Designing a minibinder against a bacterial DUF4303 protein

The target is a bacterial DUF4303 domain-containing protein.

Target sequence: MDMEYSRENIEQLLEGKLQEAVDNFGKKELRIIDVGVFPWHSEISVSFLFSEDSAEEDDIAAWPYFDYSKIFAGDWEQARELAKKMNEMWAINNDPIPFFSDFGSALTSDRISSVIKRFNLAPDFRIQVLNPDDPNSKNFCT

Starting binder sequence: GDRERIRELVVEAKSLIAQAKEAAKRGKRTSEYYPLAMQIHSAVYEIFQLAKKSGISIELEADIQEVIALFEEEFGSPEALL

Here is the predicted structure of the unmutated complex.
Amino acid sequence: MDMEYSRENIEQLLEGKLQEAVDNFGKKELRIIDVGVFPWHSEISVSFLFSEDSAEEDDIAAWPYFDYSKIFAGDWEQARELAKKMNEMWAINNDPIPFFSDFGSALTSDRISSVIKRFNLAPDFRIQVLNPDDPNSKNFCT
Amino acid sequence: GDRERIRELVVEAKSLIAQAKEAAKRGKRTSEYYPLAMQIHSAVYEIFQLAKKSGISIELEADIQEVIALFEEEFGSPEALL
């Protein structure tokens, strides 16, 4: 069943996946959540860097829990459906920026913040959505 | 079967890692590199799941160990995928 692209559905998707991650990793000290948004590839990913991980912050693909949402937490069917709708919308004008903004706003919502607070957060904890084609990308969660 | 699927995934992972190494010359935070990294992590994860399912010792399989070495060179330890 296709999932419509909307703020409510983005929040629902992220809430469910982040709640699952809390259940799996809630005791680990969490430093960074990276939400990858790839309109041109019809992909959405959630990756984690914990304080105990030795990977570099800038080398996200080397994080032990890179693309956690797809690999470690089973099949994320709803993400596939929402990402397909995102790709269709992106194809109209090839502008990915609105999608980074949508996910950044969703991740800073009260609904998602409530789930995130259930992790064991590091003092320097942050959530990020970055434009992968801009080496000076702002963090769309701010 | 599972062994033949593992062999296919080994070939695929090696090819993708080679492509990722080439793409990395243009940056590791790019729309070119990330899809390759995602596919590689997925392929290696599937190799490990199939080996576990089939009772295949990852430590004793030369082709799987070769993929692990190549993966470690580009992405670090795949231990979290086990």
């Amino acid at each position: 069943m296709d999932m419509e692209y909307s703020r409510e559905n983005i929040e629902q998707l992220l809430e469910g996946k982040l709640q699952e991650a809390v259940d799996n990793f809630g005791k680990k000290e969490l430093r960074i959540i990276d939400v990858g948004v790839f309109p041109w590839h019809s992909e959405i990913s959630v990756s984690f860097l914990f304080s105990e991980d030795s990977a570099e912050e800038d080398d996200i693909a080397a994080w032990p829990y890179f693309d956690y949402s797809k690999i470690f937490a089973g099949d994320w069917e709803q993400a596939r459906e929402l990402a397909k709708k995102m790709n269709e919308m992106w194809a109209i004008n090839n502008d990915p920026i609105p999608f980074f903004s949508d996910f950044g706003s969703a991740l800073t919502s009260d609904r998602i913040s409530s789930v995130i607070k259930r992790f064991n957060l590091a003092p320097d904890f942050r959530i990020q959505v970055l434009n992968p084609d801009d080496p000076n990308s702002k963090n769309f969660c701010t | 079967g599972d062994r033949e699927r593992i062999r296919e995934l080994v070939v695929e992972a090696k090819s993708l890692i080679a492509q990722a190494k080439e793409a990395a010359k243009r940056g590791k935070r790019t729309s070119e590199y990330y899809p390759l990294a995602m596919q590689i992590h997925s392929a290696v994860y599937e190799i490990f799941q199939l080996a576990k399912k089939s009772g295949i010792s990852i430590e004793l399989e030369a082709d799987i160990q070769e993929v692990i070495a190549l993966f470690e060179e580009e992405f670090g330890s795949p231990e979290a995928l086990l």

All structures and effects on binding described here come from a prediction model, not from laboratory measurements.

Round 1 applies T30Y, H41M and S42E to the starting binder, our first parent sequence, and the predicted effect is strongly negative. The model cannot place this variant with confidence. In the parent, binder H41 hydrogen-bonds to the backbone of target A61 and rests on target F66 and I71. Methionine cannot make that bond, though any of the three mutations could be responsible.

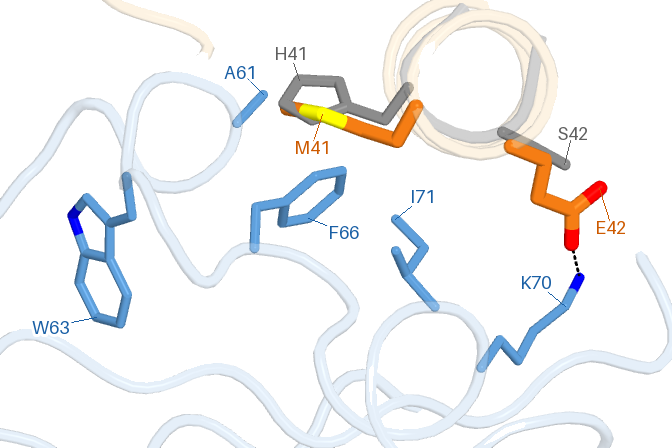
H41M and S42E near target A61, F66 and I71, with old side chains in gray, new ones in orange and target residues in blue. Each close-up shows one of several predicted models, with close polar atoms joined by dashes; the text counts only contacts that most of the models share.

Round 2 tries S31Q, Y33F and F75W, which come out behind in the prediction. Glutamine keeps the serine's hydrogen bonds to target D133, and tryptophan adds contact with target A62. The losses lie elsewhere, including the salt bridge from binder K28 to target D59, so the larger side chains may shift how the binder sits.

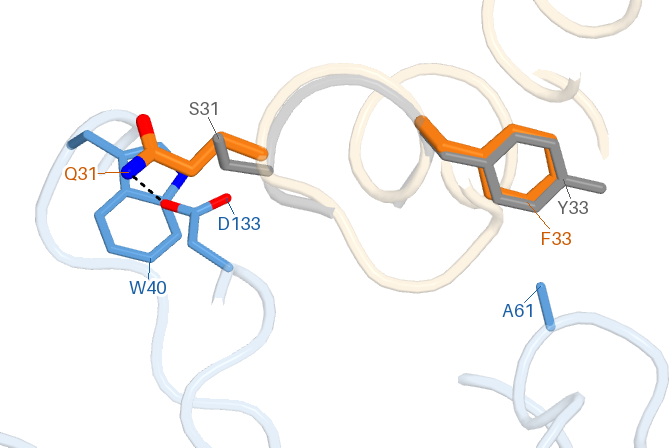
S31Q and Y33F with target W40, A61 and D133.

In round 3, A23V, M38R and Y45R have a positive predicted effect. On the binder's second helix, position 38 gives up packing against target F38 and F66 for a salt bridge with target D67, a natural partner for arginine. R45 keeps the tyrosine's hydrogen bond to the backbone of target I71 and also reaches target F72. V23 makes no lasting contact. The credit cannot be divided, and all three mutations enter the parent sequence.

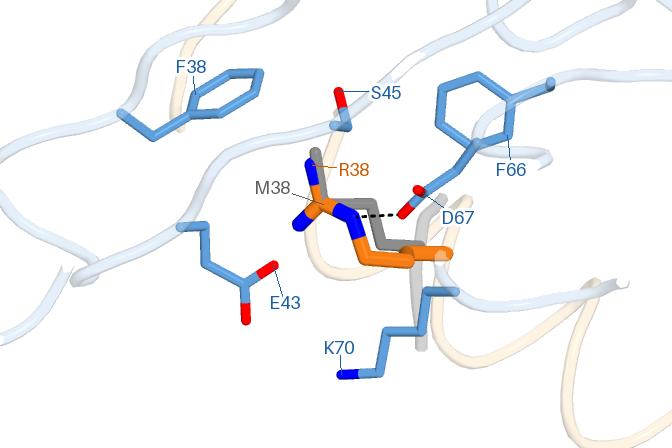
M38R among target F38, F66, D67 and K70.

Round 4 combines Y34R, R38E and A80L and comes out far behind in the prediction. Binder R34 finds a salt bridge with target D34, and L80 touches the same residues as the alanine did. E38, however, puts a negative charge beside target E43 and D67, so repulsion is a plausible cause.

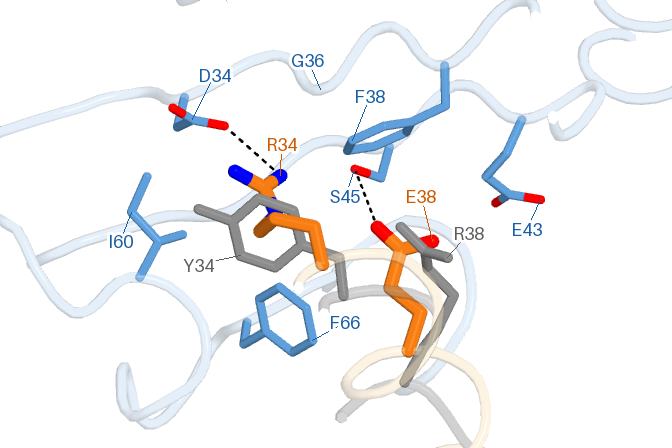
R38E and Y34R with target D34, F38, E43 and F66.

For K28W and L81M in round 5, the predicted effect is negative. Binder position 28, in a loop, trades its salt bridge with target D59 for contacts along target P132 to P135, while binder T30 loses its backbone-to-backbone bond with P132. M81 still rests on target F72, which points tentatively to the rearranged loop.

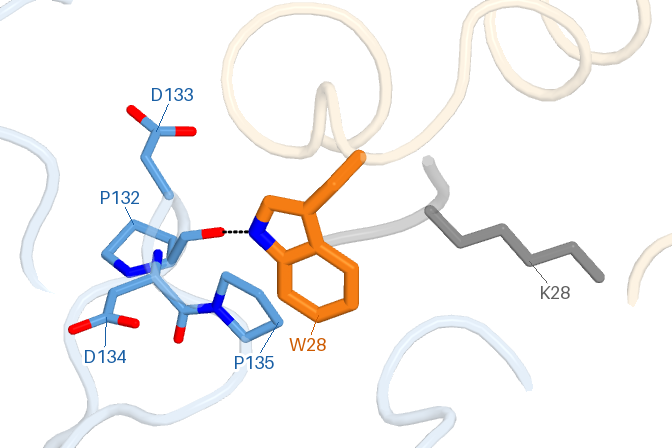
K28W beside target P132 to P135, with the old binder overlaid on the new pose.

Round 6 brings R29P, H41K and R45Y, and the variant comes out behind in the prediction. K41 bonds to the backbone of target A61 and W63 but leaves target F66, and Y45 only grazes target I71 and F72. Near the new proline, binder T30 and S31 lose backbone bonds to target P132 and D133, perhaps because proline restricts the loop.

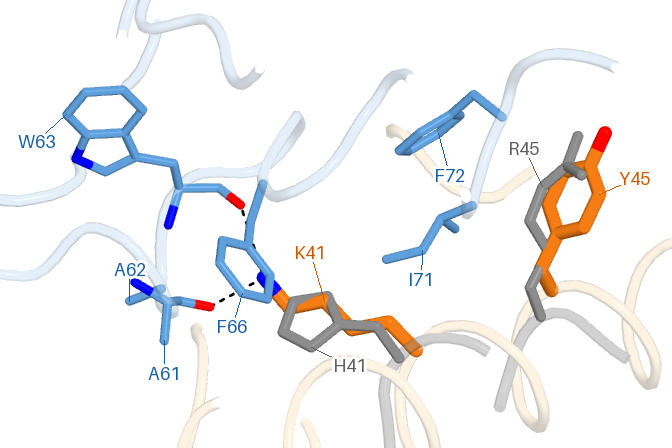
H41K and R45Y with target A61, W63, F66, I71 and F72.

Round 7 pairs K28E with A37Y, to a strongly negative predicted effect. No reliable pose emerges, but the parent suggests two problems. Glutamate replaces the lysine that paired with acidic target D59, and tyrosine needs much more room than the alanine tucked against target F66.

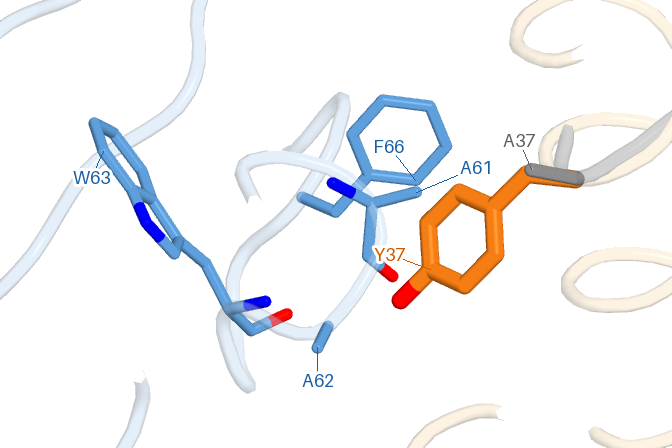
A37Y near target A61 and F66, overlaid on the parent's pose.

With R38M and H41K, round 8 comes out behind in the prediction. Methionine regains target F38 and F66 but forfeits the salt bridge to target D67. K41 keeps the histidine's partners and adds a bond to the backbone of target W63. The lost bridge may matter, or a flexible, charged lysine may suit this greasy patch less well than a ring.

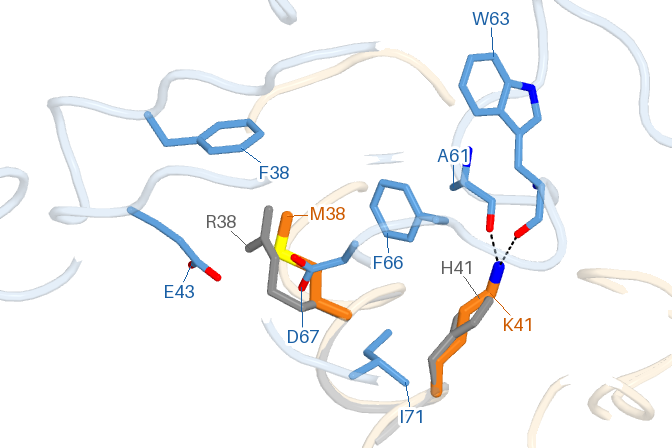
R38M and H41K with target F38, A61, W63, F66 and D67.

Round 9 introduces A37M, F75I and L81F, and the predicted effect is strongly negative. Binder position 37 moves from target F66 to A61, position 75 moves from target A61 to A62, and F81 stays on target F72. Binder R38 also sits close to the like-charged target K70. Methionine may be too large for the alanine's niche.

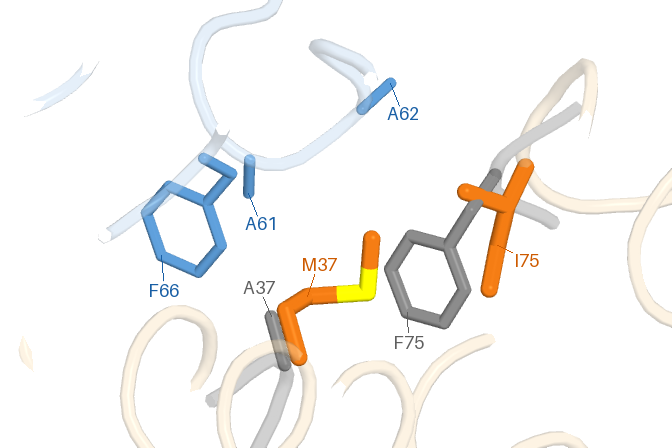
A37M and F75I beside target A61, A62 and F66.

R29K and R45Q, in round 10, come out behind in the prediction. K29 settles against target D58, which the arginine only brushed. Q45 preserves the bond to target I71 but no longer reaches target F72, hinting that arginine's length is useful there.

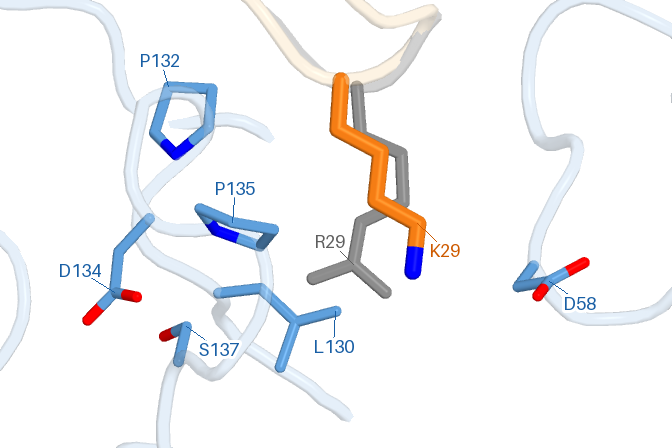
R29K with target D58, L130, P132 and P135.

Round 11 tests A37D and R38K. The predicted effect is strongly negative, and the model finds no dependable placement. Lysine retains the positive charge that faces target D67, so suspicion falls more on the aspartate, which would bury a charge against target F66.

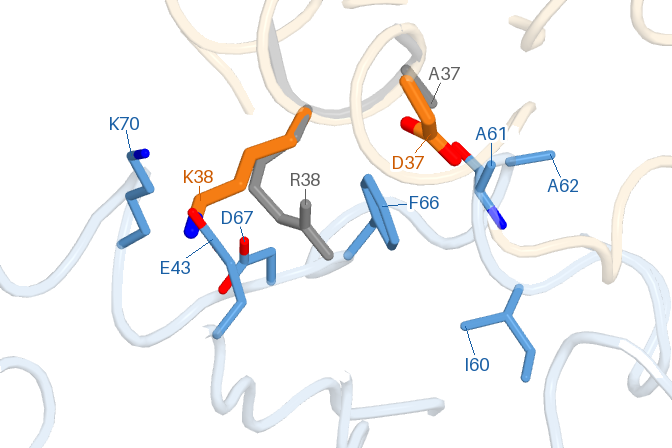
R38K and A37D near target F66, D67 and K70, overlaid on the parent's pose.

In round 12, R29A, T30S and Y33F have a negative predicted effect. A29 loses most of the arginine's glancing contacts. S30 bonds to target P132 and D133, though without the original backbone-to-backbone link, and F33 stays on target A61. These contacts do not clearly explain the result.

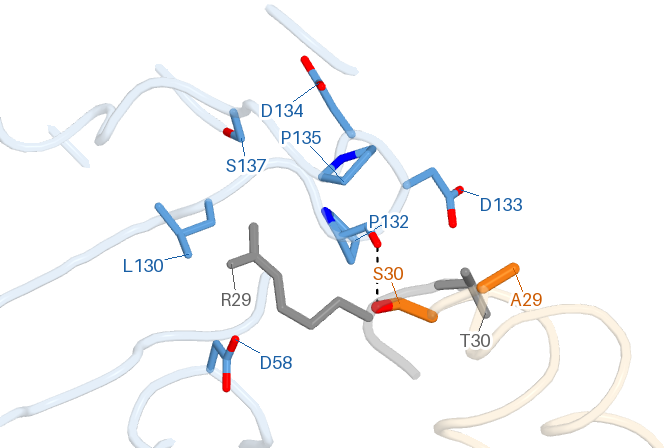
T30S and R29A with target D58, P132, D133 and P135.

Round 13 changes the second helix with Y34K, P35F and A37H, and comes out far behind in the prediction, without a trustworthy pose. Binder Y34 had lain against target F38 and F66, an aromatic surface that lysine probably suits poorly. The other two mutations add bulk beside target H41 and F66.

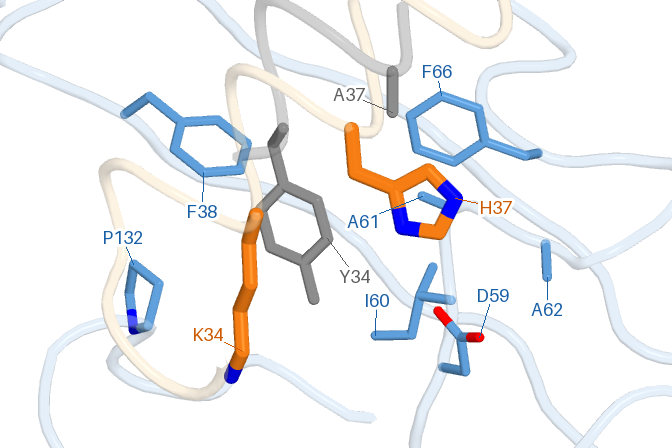
Y34K and A37H near target F38, A61 and F66.

S31G, R38M and R45Y make up round 14, and the predicted effect is neutral, so the parent stays. G31 bonds to target W40 and D133 through its backbone, M38 packs against target F38 and F66, and Y45 holds target I71. The salt bridge to target D67 thus seems dispensable in this combination. That casts some suspicion on H41K in round 8, although the glycine or tyrosine could be compensating here.

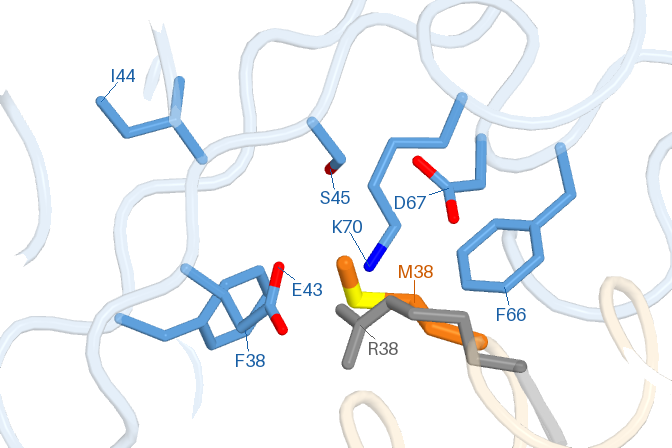
R38M among target F38, E43, F66 and D67.

Round 15 makes R38E, H41Q and R45E, with a strongly negative predicted effect and no confident structure. As in round 4, glutamate would face acidic target E43 and D67. Glutamine also removes the ring that rested on target F66, and E45 cannot donate the side-chain hydrogen bond that arginine offers the backbone of target I71.

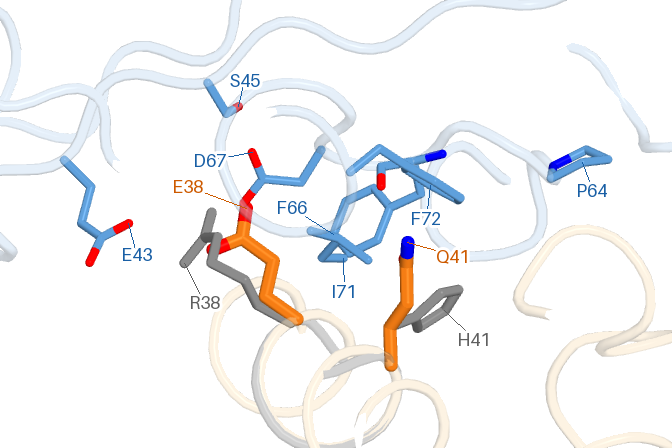
R38E and H41Q near target E43, F66, D67 and I71, overlaid on the parent's pose.

Round 16 pairs T30S with P35E and comes out far ahead in the prediction. S30 keeps the backbone-to-backbone bond with target P132, while E35 only skims target H41, where the proline had packed. The gains are in their neighbors: binder R29 rests on target P135, and binder S31 adds contact with target F38 and a hydrogen bond to target W40. Removing proline may let the start of the helix settle more closely. T30S also appeared in the unsuccessful round 12, but neither mutation is tested alone. Both join the parent sequence.

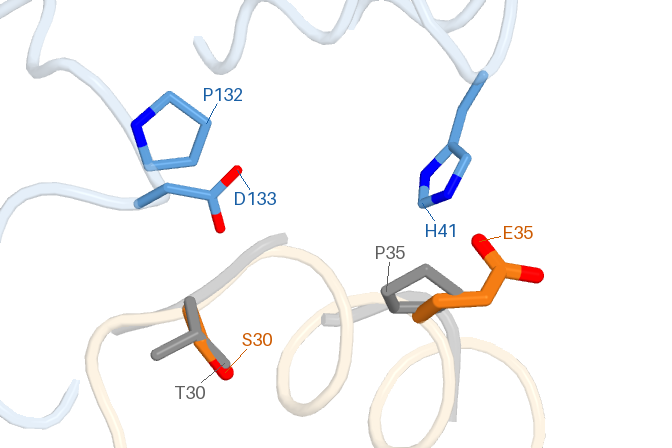
T30S and P35E with target H41, P132 and D133.

For Y34S, F75K and L81V in round 17, the predicted effect is strongly negative, and the placement is uncertain. In the new parent, binder Y34 spans target F38, I60, A61, F66 and P132, far more than serine could cover. The other mutations put a charge beside target A61 and A62 and shorten the side chain on target F72.

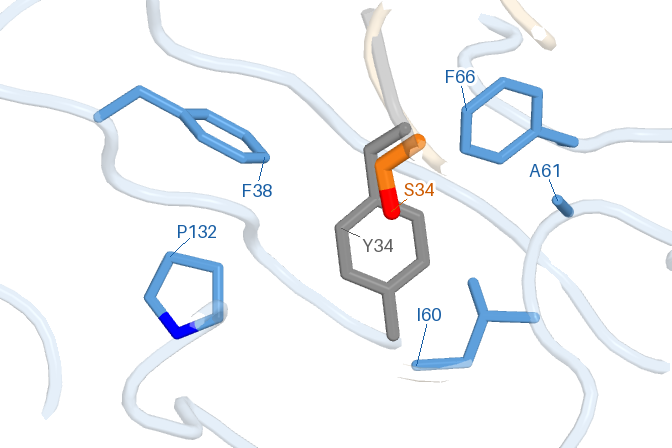
Y34S near target F38, I60, F66 and P132, overlaid on the parent's pose.

Round 18 tries Y33R, E35N and L81W, which come out far behind in the prediction. R33 leaves target A61 for a salt bridge with target D59, N35 packs against target H41, and W81 covers target I71 and F72. Meanwhile, binder R38 loses its bridge to target D67, and binder H41 its bond to target A61. The new contacts may pull the central helix out of position.

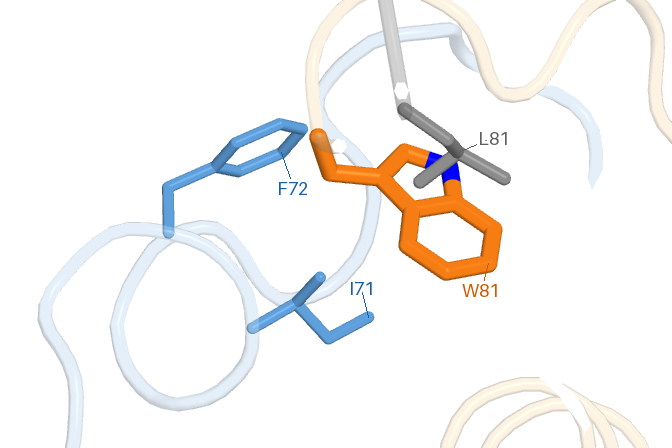
L81W beside target I71 and F72.

The best design overall is the one from round 16, carrying A23V, T30S, P35E, M38R and Y45R. It comes out far ahead of the start in the prediction, with a confidently modelled interface.

Final binder sequence: GDRERIRELVVEAKSLIAQAKEVAKRGKRSSEYYELARQIHSAVREIFQLAKKSGISIELEADIQEVIALFEEEFGSPEALL

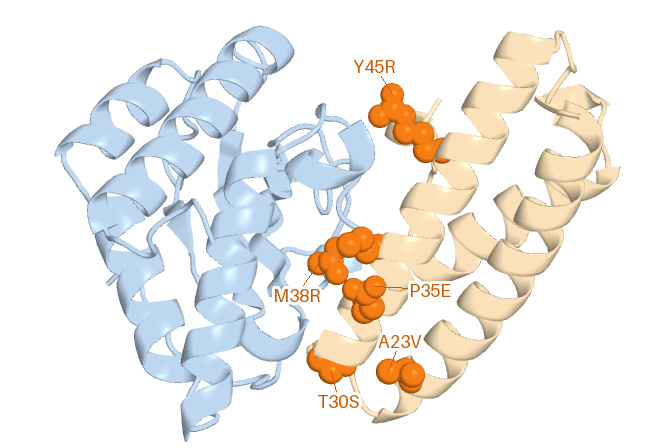
The final complex, with the target in pale blue, the binder in pale orange and the mutated side chains as orange spheres.

What does this target want from a binder? Mutations were always tested in groups, so each preference is an inference. The predictions favor a second helix that fits closely over target F38, A61, F66 and I71, with aromatic Y34, small A37 and the hydrogen-bonding ring of H41. They favor arginine at binder position 38, facing target D67, and at 45, reaching target I71 and F72, although methionine and tyrosine are tolerated there alongside G31.

At the edges, the predictions favor binder K28 opposite target D59, small serines at 30 and 31 against target P132, D133 and W40, and glutamate over proline at 35 when paired with S30. Binder Y33 and F75 cover target A61, while A80 and L81 supply hydrophobic contact with target F72. They disfavor bulk or charge at binder position 37, acid at 38, loss of the ring at 34 or 41, and new peripheral contacts that come at the expense of existing ones.